The starting design is an 85-residue helical minibinder directed at ribosome-binding factor A from Bacteria candidate phyla.

Target sequence: MATNRIKQINALLQSQLSRLLLKELDFKEGIIATVIKVDTTKDLSICRVFLSVMPEKETRETLKFLRRNVVSLQMALNKKVFLRKTPKLVFLPYQETEEIRVEKLLEEL

Starting design: MFSSSSPSAEEIKEVVRKLVKKLEKAGQLSPENSKKMVEEFFKFLSKNPNPKKLVKFFRKLAKKYGVDPPYIPFAVLQFADIILQ

A model of the two together, with the target as the first chain:
């Protein structure tokens, strides 16, 4: 099923993006930016990356930083994943109650 | 899938150092507690536990060393995303 393959692609992209954000970017000191989920279109053209930023007041500036670096992130991602095509990254703030949703994800481990 | 294979012990150590440092820089760990947390994690890692146990232990240590509850799920999720893939 195409849905099962997209779930696998989302898991791969979330893992690789989490690595890249940890290892390849120099965020402002004291910032923790975490990928909460990714949502990739079935044609692999767009990957929506939903982020939570701690502290929350830094969210706008952190998203701006990511958008300024998107080309280098896409190049790095392309080197790490072997997909039919590497989707364009769109960085978005996480809009649900963060503590409840993230805690639920951790319980599923 | 190049990056979806199990990470080496050395990659796991690097990720832990980086995450603990980020928590320290966020005011969540003293430098002393950061060092203790990393050392304690590495001792557990040397027993070669499975990756799910590593994630659970990282969460346990973050709580033990007083990381504020709002920070814990995000640091643990980033750790899990990297090592469980």

The binder sits on the target mainly through helices 1 and 4. In helix 1, V15, K18, L19 and K22 surround target L22, while E11 and E14 form salt bridges with target R19 and K23. Helix 4 lays Y71, F74 and L77 across the target's strands, and its Q78 and D81 hydrogen bond to the target helix bearing Q14 and S18. All structures and effects described here come from computational modelling, and none has been measured.

## Variant 1: K18F, K22F, Q78L

Together, K18F, K22F and Q78L are predicted to impair binding severely. In the parent sequence, all three binder residues lie against target L22, and Q78 also hydrogen bonds to the backbone of target S18. The variant cannot be placed reliably on the target. Bulky rings may crowd the site, and leucine cannot make that hydrogen bond, but the changes are not separated. None is kept.

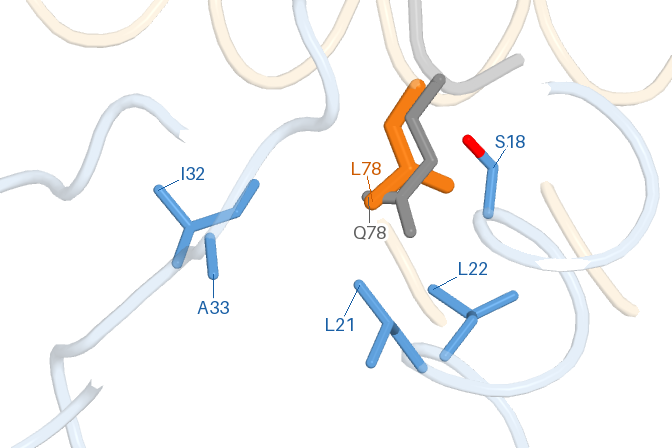
Q78L near target S18, L22 and A33, with the old side chain gray, the new one orange and target residues blue. Dashes in these pictures mark polar contacts in a single prediction; the text goes by what most predictions agree on, which may be fewer bonds.

## Variant 2: Q78E

Q78E is expected to reduce affinity greatly and is discarded. Glutamate keeps the shape of glutamine but replaces its hydrogen-bond donor with a negative charge. No dependable complex is obtained, possibly because a carboxylate is poorly accommodated between target L22 and the backbone of target S18.

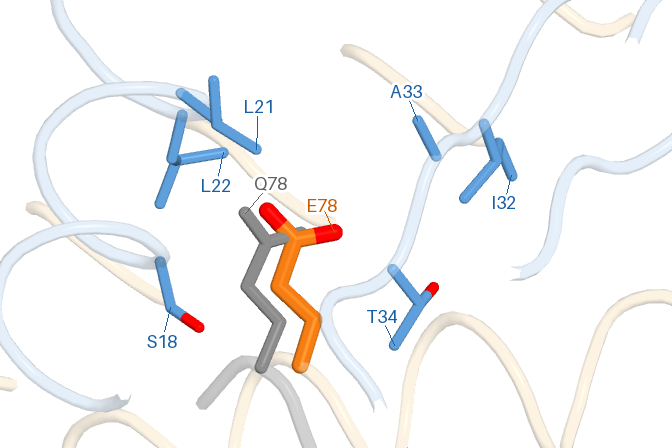
Q78E beside target S18, L22, A33 and T34.

## Variant 3: V15N

With V15N, predicted affinity decreases sharply. Binder V15 contributes to the nonpolar surface around target L22, which offers an amide no hydrogen-bonding partner. Asparagine is also a poor helix former. Either could explain why the model finds no convincing arrangement, and valine stays.

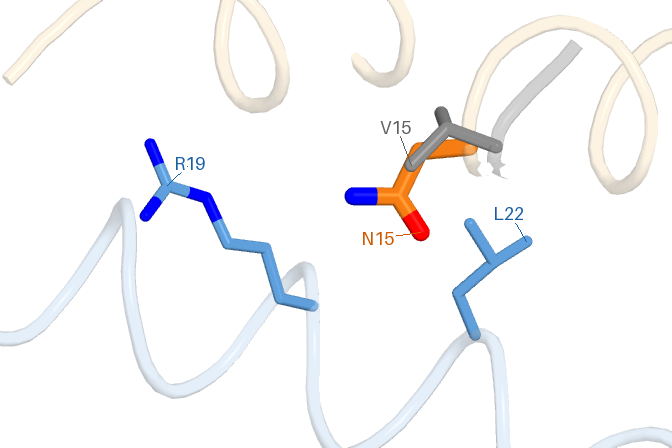
V15N with target R19 and L22.

## Variant 4: L19E

L19E is predicted to be strongly deleterious. Binder L19, one helical turn from V15, also rests against target L22. The variant's binding mode is unresolved, but placing a charge within this hydrophobic contact is probably costly. The parent sequence is unchanged.

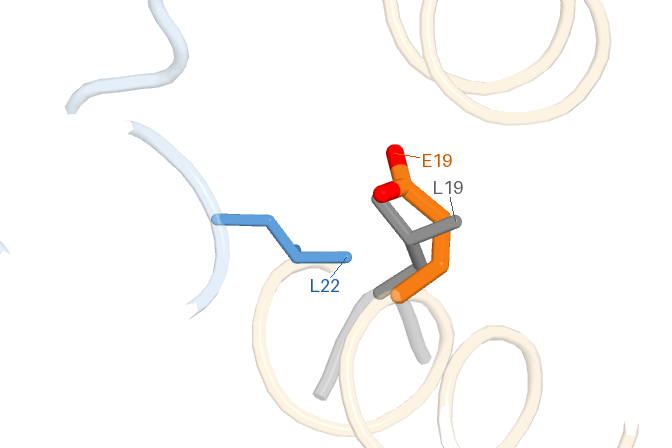
L19E next to target L22.

## Variant 5: M1N, S4N, N48S

The combination of M1N, S4N and N48S is predicted to be beneficial. All three lie in binder loops. S4 has no persistent target contact, whereas N4 meets target L12, and neighbouring binder F2 now reaches target R5. Position 1 only grazes the target before and after, position 48 stays clear, and binder Q85 loses target A11 and S15. Better seating of the N-terminus may be responsible, although no single change can be credited. This variant becomes the parent sequence.

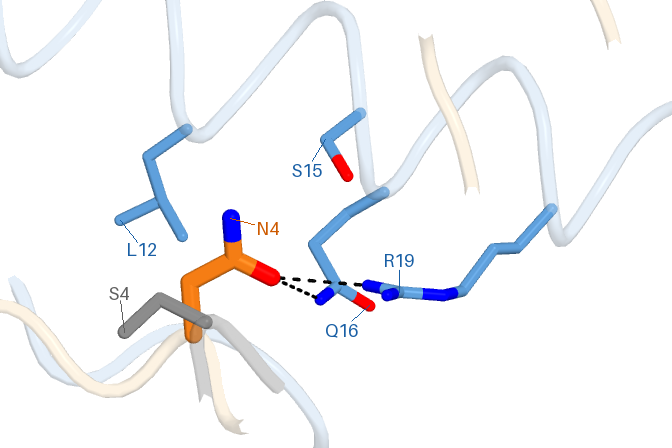
S4N among target L12, S15, Q16 and R19.

## Variant 6: D81N

Predicted affinity increases markedly with D81N, which is carried forward. Like aspartate, binder N81 hydrogen bonds to target Q14 and S18, and through its backbone to target S15. It also fits more closely against S18 and adds a hydrogen bond to the backbone of target V35. The amide can donate to a carbonyl as a carboxylate cannot, so it plausibly ties the target's helix and strand together. Binder Q78 shifts its hydrogen bond from the backbone of target S18 to that of A33, and binder F2 leaves target R5.

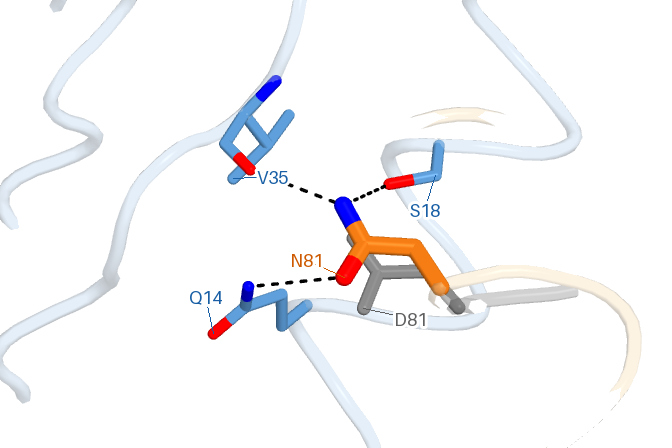
D81N with target Q14, S18 and V35.

## Variant 7: E14D, Y71Q, L84S

E14D, Y71Q and L84S together are expected to reduce affinity. Binder D14 retains the salt bridge to target K23 but no longer lies along it. Binder Q71 keeps target M54 and gives up I32, while binder S84 loses the leucine's contact with target L109. The backbone hydrogen bond from binder F74 to target T34 also disappears. Diminished nonpolar contact probably outweighs a new one between binder A26 and target I32, and the set is dropped.

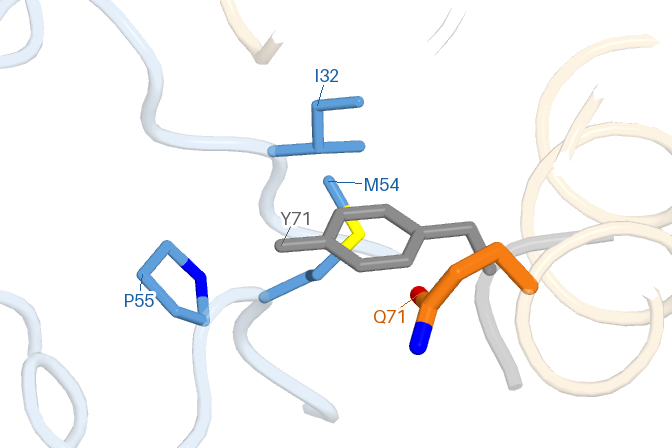
Y71Q beside target I32, M54 and P55.

## Variant 8: F74L

F74L is predicted to improve binding and enters the parent sequence. In helix 4, the phenylalanine covers target T34, I36, S52 and M54. Leucine gives up I36 but gains V53 and V102, preserving the backbone hydrogen bond to T34. Binder P70 now reaches target M54, while binder Q78 loses its bond to target A33. A smaller hydrophobic side chain may let the helix settle more snugly onto the strands.

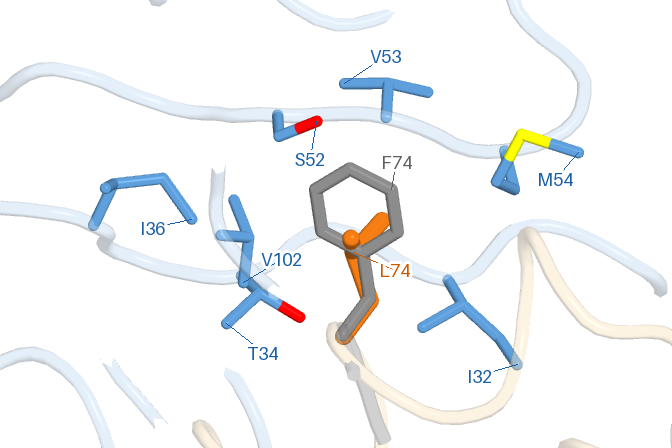
F74L against target T34, I36, S52, V53, M54 and V102.

## Variant 9: Q78H

Q78H is predicted to be neutral. In the current parent sequence, binder Q78 only skims the target. Histidine engages target S18, L22 and T34, hydrogen bonding to T34 and to the backbones of S18 and A33. However, binder E11 and E14 lose their salt bridges to target K23, which may offset the gain. The change is not adopted.

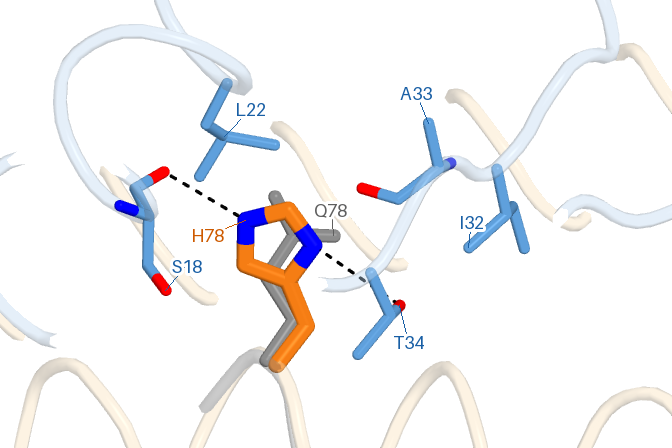
Q78H among target S18, L22, I32, A33 and T34.

## Variant 10: Q78A

Q78A leaves predicted affinity essentially unchanged. Alanine retains only a faint contact with target T34, suggesting that the glutamine side chain contributes little in this background. The parent sequence keeps Q78.

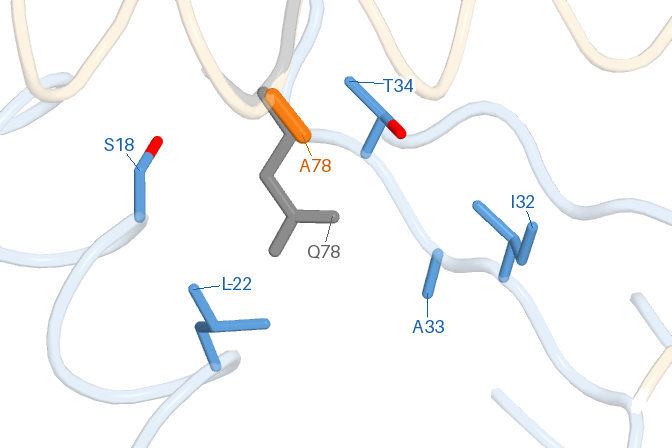
Q78A with target S18, L22, I32, A33 and T34.

## Variant 11: Q78N

No appreciable effect on binding is predicted for Q78N, and it is set aside. The shorter amide rests on target T34 and hydrogen bonds to it and to the backbone of A33. Elsewhere, binder F2 loses target L12 and binder L74 loses target V53. Again, extra hydrogen bonds at position 78 bring no net benefit.

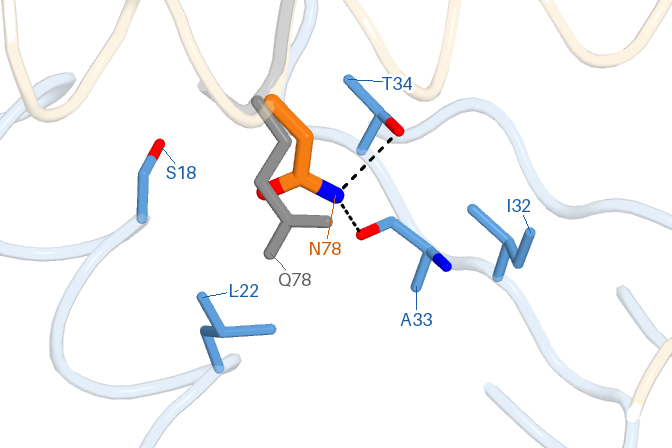
Q78N near target S18, A33 and T34.

## Variant 12: F2I, Q78T, Q85N

Jointly, F2I, Q78T and Q85N are predicted to be neutral. Binder F2 spans target R5, I9, L12 and L83, whereas isoleucine holds only I9 and L12. Binder T78 hydrogen bonds to target T34, and position 85 remains marginal with either amide. These positions appear tolerant, although opposing effects could cancel. The parent sequence stands.

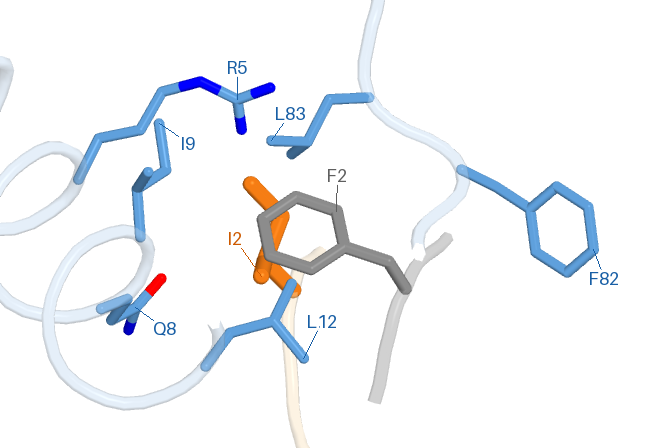
F2I near target R5, I9, L12 and L83.

## Variant 13: L19R, L77Y, N81H

Predicted affinity decreases steeply with L19R, L77Y and N81H, and none is retained. In the parent sequence, binder L19 contacts target L22, binder L77 sits between target T34, I36, V102 and L106, and binder N81 bonds to target Q14, S18 and V35. The variant yields no trustworthy complex. Arginine, like glutamate earlier, brings charge to a hydrophobic contact, and both rings may be too bulky, but their separate effects are unknown.

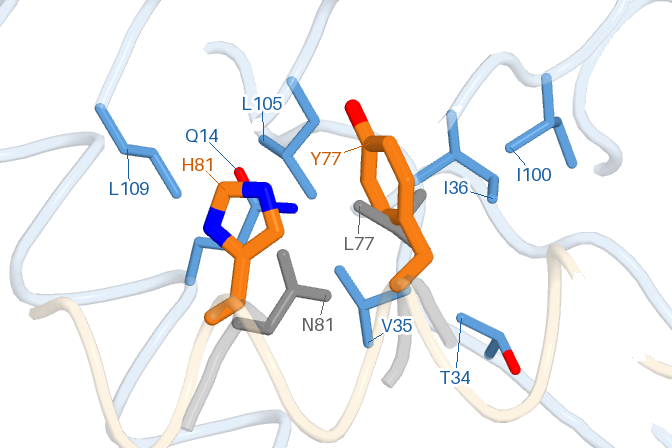
L77Y and N81H with target Q14, T34, V35 and I36.

## Variant 14: K22V, L23V, N81D

K22V, L23V and N81D are together predicted to impair binding. Binder V22 contacts target I32 in place of L22, and binder V23 falls short of I32, which the leucine reaches. Binder D81 lacks the hydrogen bond to the backbone of target V35. Binder L74 gains target I32 and binder Q78 bonds to the backbone of target S18, evidently without compensating. Given variant 6, the return to aspartate probably contributes. The changes are rejected.

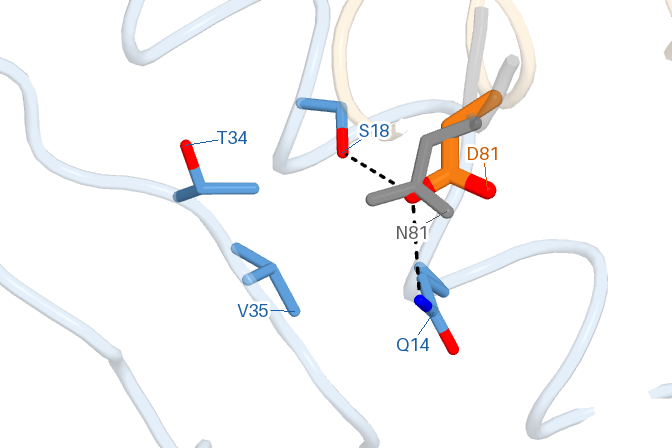
N81D beside target Q14, S18, T34 and V35.

## Variant 15: N4S, A26G, P73Q

The set N4S, A26G and P73Q is expected to leave affinity about the same. Binder S4 loses the asparagine's contact with target L12 and its hydrogen bond to Q16, and binder G26 merely brushes target G30. Binder Q73 keeps target V102 and exchanges E103 for L106. Among other shifts, binder K22 bonds to the backbone of target I31 and binder Y71 leaves target I32. The N4 contacts thus seem dispensable in this combination, which is not carried forward.

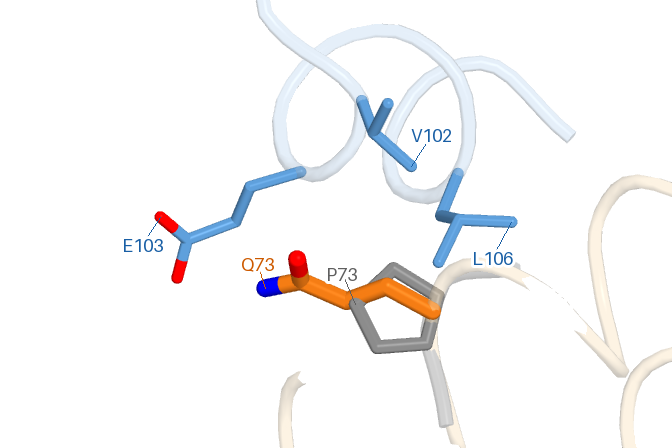
P73Q with target V102, E103 and L106.

## Variant 16: N1F

N1F is predicted to be neutral, so the parent sequence keeps asparagine. Binder N1 scarcely reaches target R5, whereas phenylalanine lies against target F82, and binder Q85 gains target A11. An aromatic contact at a presumably mobile chain end may be too loosely held to matter.

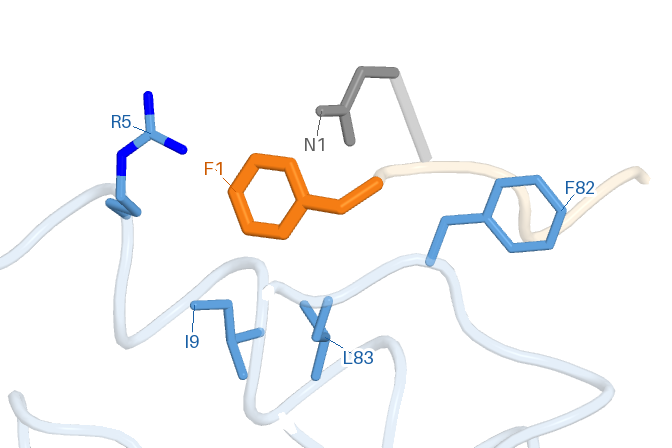
N1F near target R5, I9, F82 and L83.

## Variant 17: N4D, Y71V, L74Q

Combining N4D, Y71V and L74Q is predicted to be deleterious. Binder D4 disengages from the target, and binder V71 keeps target M54 but loses I32. Binder Q74 hydrogen bonds to target T34 and S52 but retains only M54 of the leucine's nonpolar contacts. Binder P70 also leaves target M54, and binder F2 leaves target I9 and L83. New hydrogen bonds, including those from binder Q78 to target A33 and T34, apparently cannot replace the hydrophobic coverage. The set is not kept.

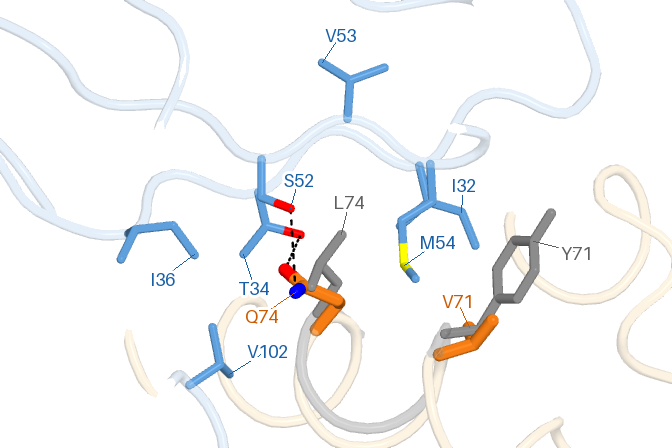
L74Q and Y71V against target I32, T34, S52, M54 and V102.

## Final design

The best design overall is variant 8, which carries M1N, S4N, N48S, F74L and D81N. Its interface is modelled with confidence, and its predicted affinity is far above that of the starting design.

Final sequence: NFSNSSPSAEEIKEVVRKLVKKLEKAGQLSPENSKKMVEEFFKFLSKSPNPKKLVKFFRKLAKKYGVDPPYIPLAVLQFANIILQ

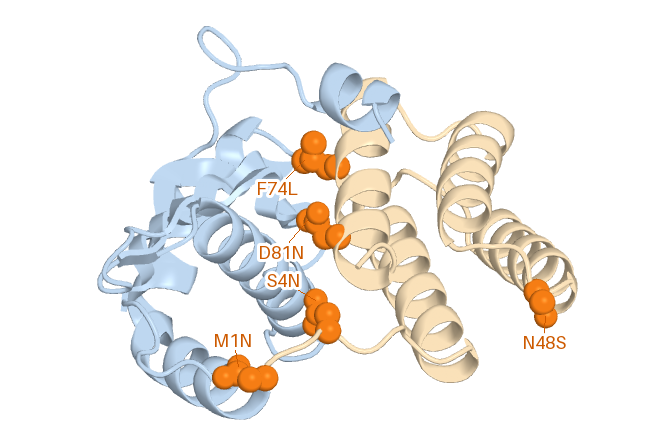
The final complex, with the target pale blue, the binder pale orange and side chains that differ from the start shown as orange spheres.

The predictions favor a binder with two hydrophobic contact areas and a well-placed amide. In helix 1, binder positions 15 and 19 need nonpolar side chains against target L22, flanked by lysines and by glutamates paired with target R19 and K23. In helix 4, leucine is preferred to phenylalanine at position 74, over target T34, S52, V53 and M54. Binder Y71 and L77 extend this surface, although the support for them comes only from combined changes. The largest gain comes from asparagine at binder position 81, which links target Q14 and S18 to the backbone of V35.

Binder position 78 accepts several uncharged residues once N81 and L74 are present, and added contacts there or at position 1 bring no predicted benefit. The substitutions to avoid are polar or charged residues facing target L22, acidic residues at binder positions 78 and 81, and probably smaller or more polar side chains that uncover the target's hydrophobic surface around I32, V53 and M54.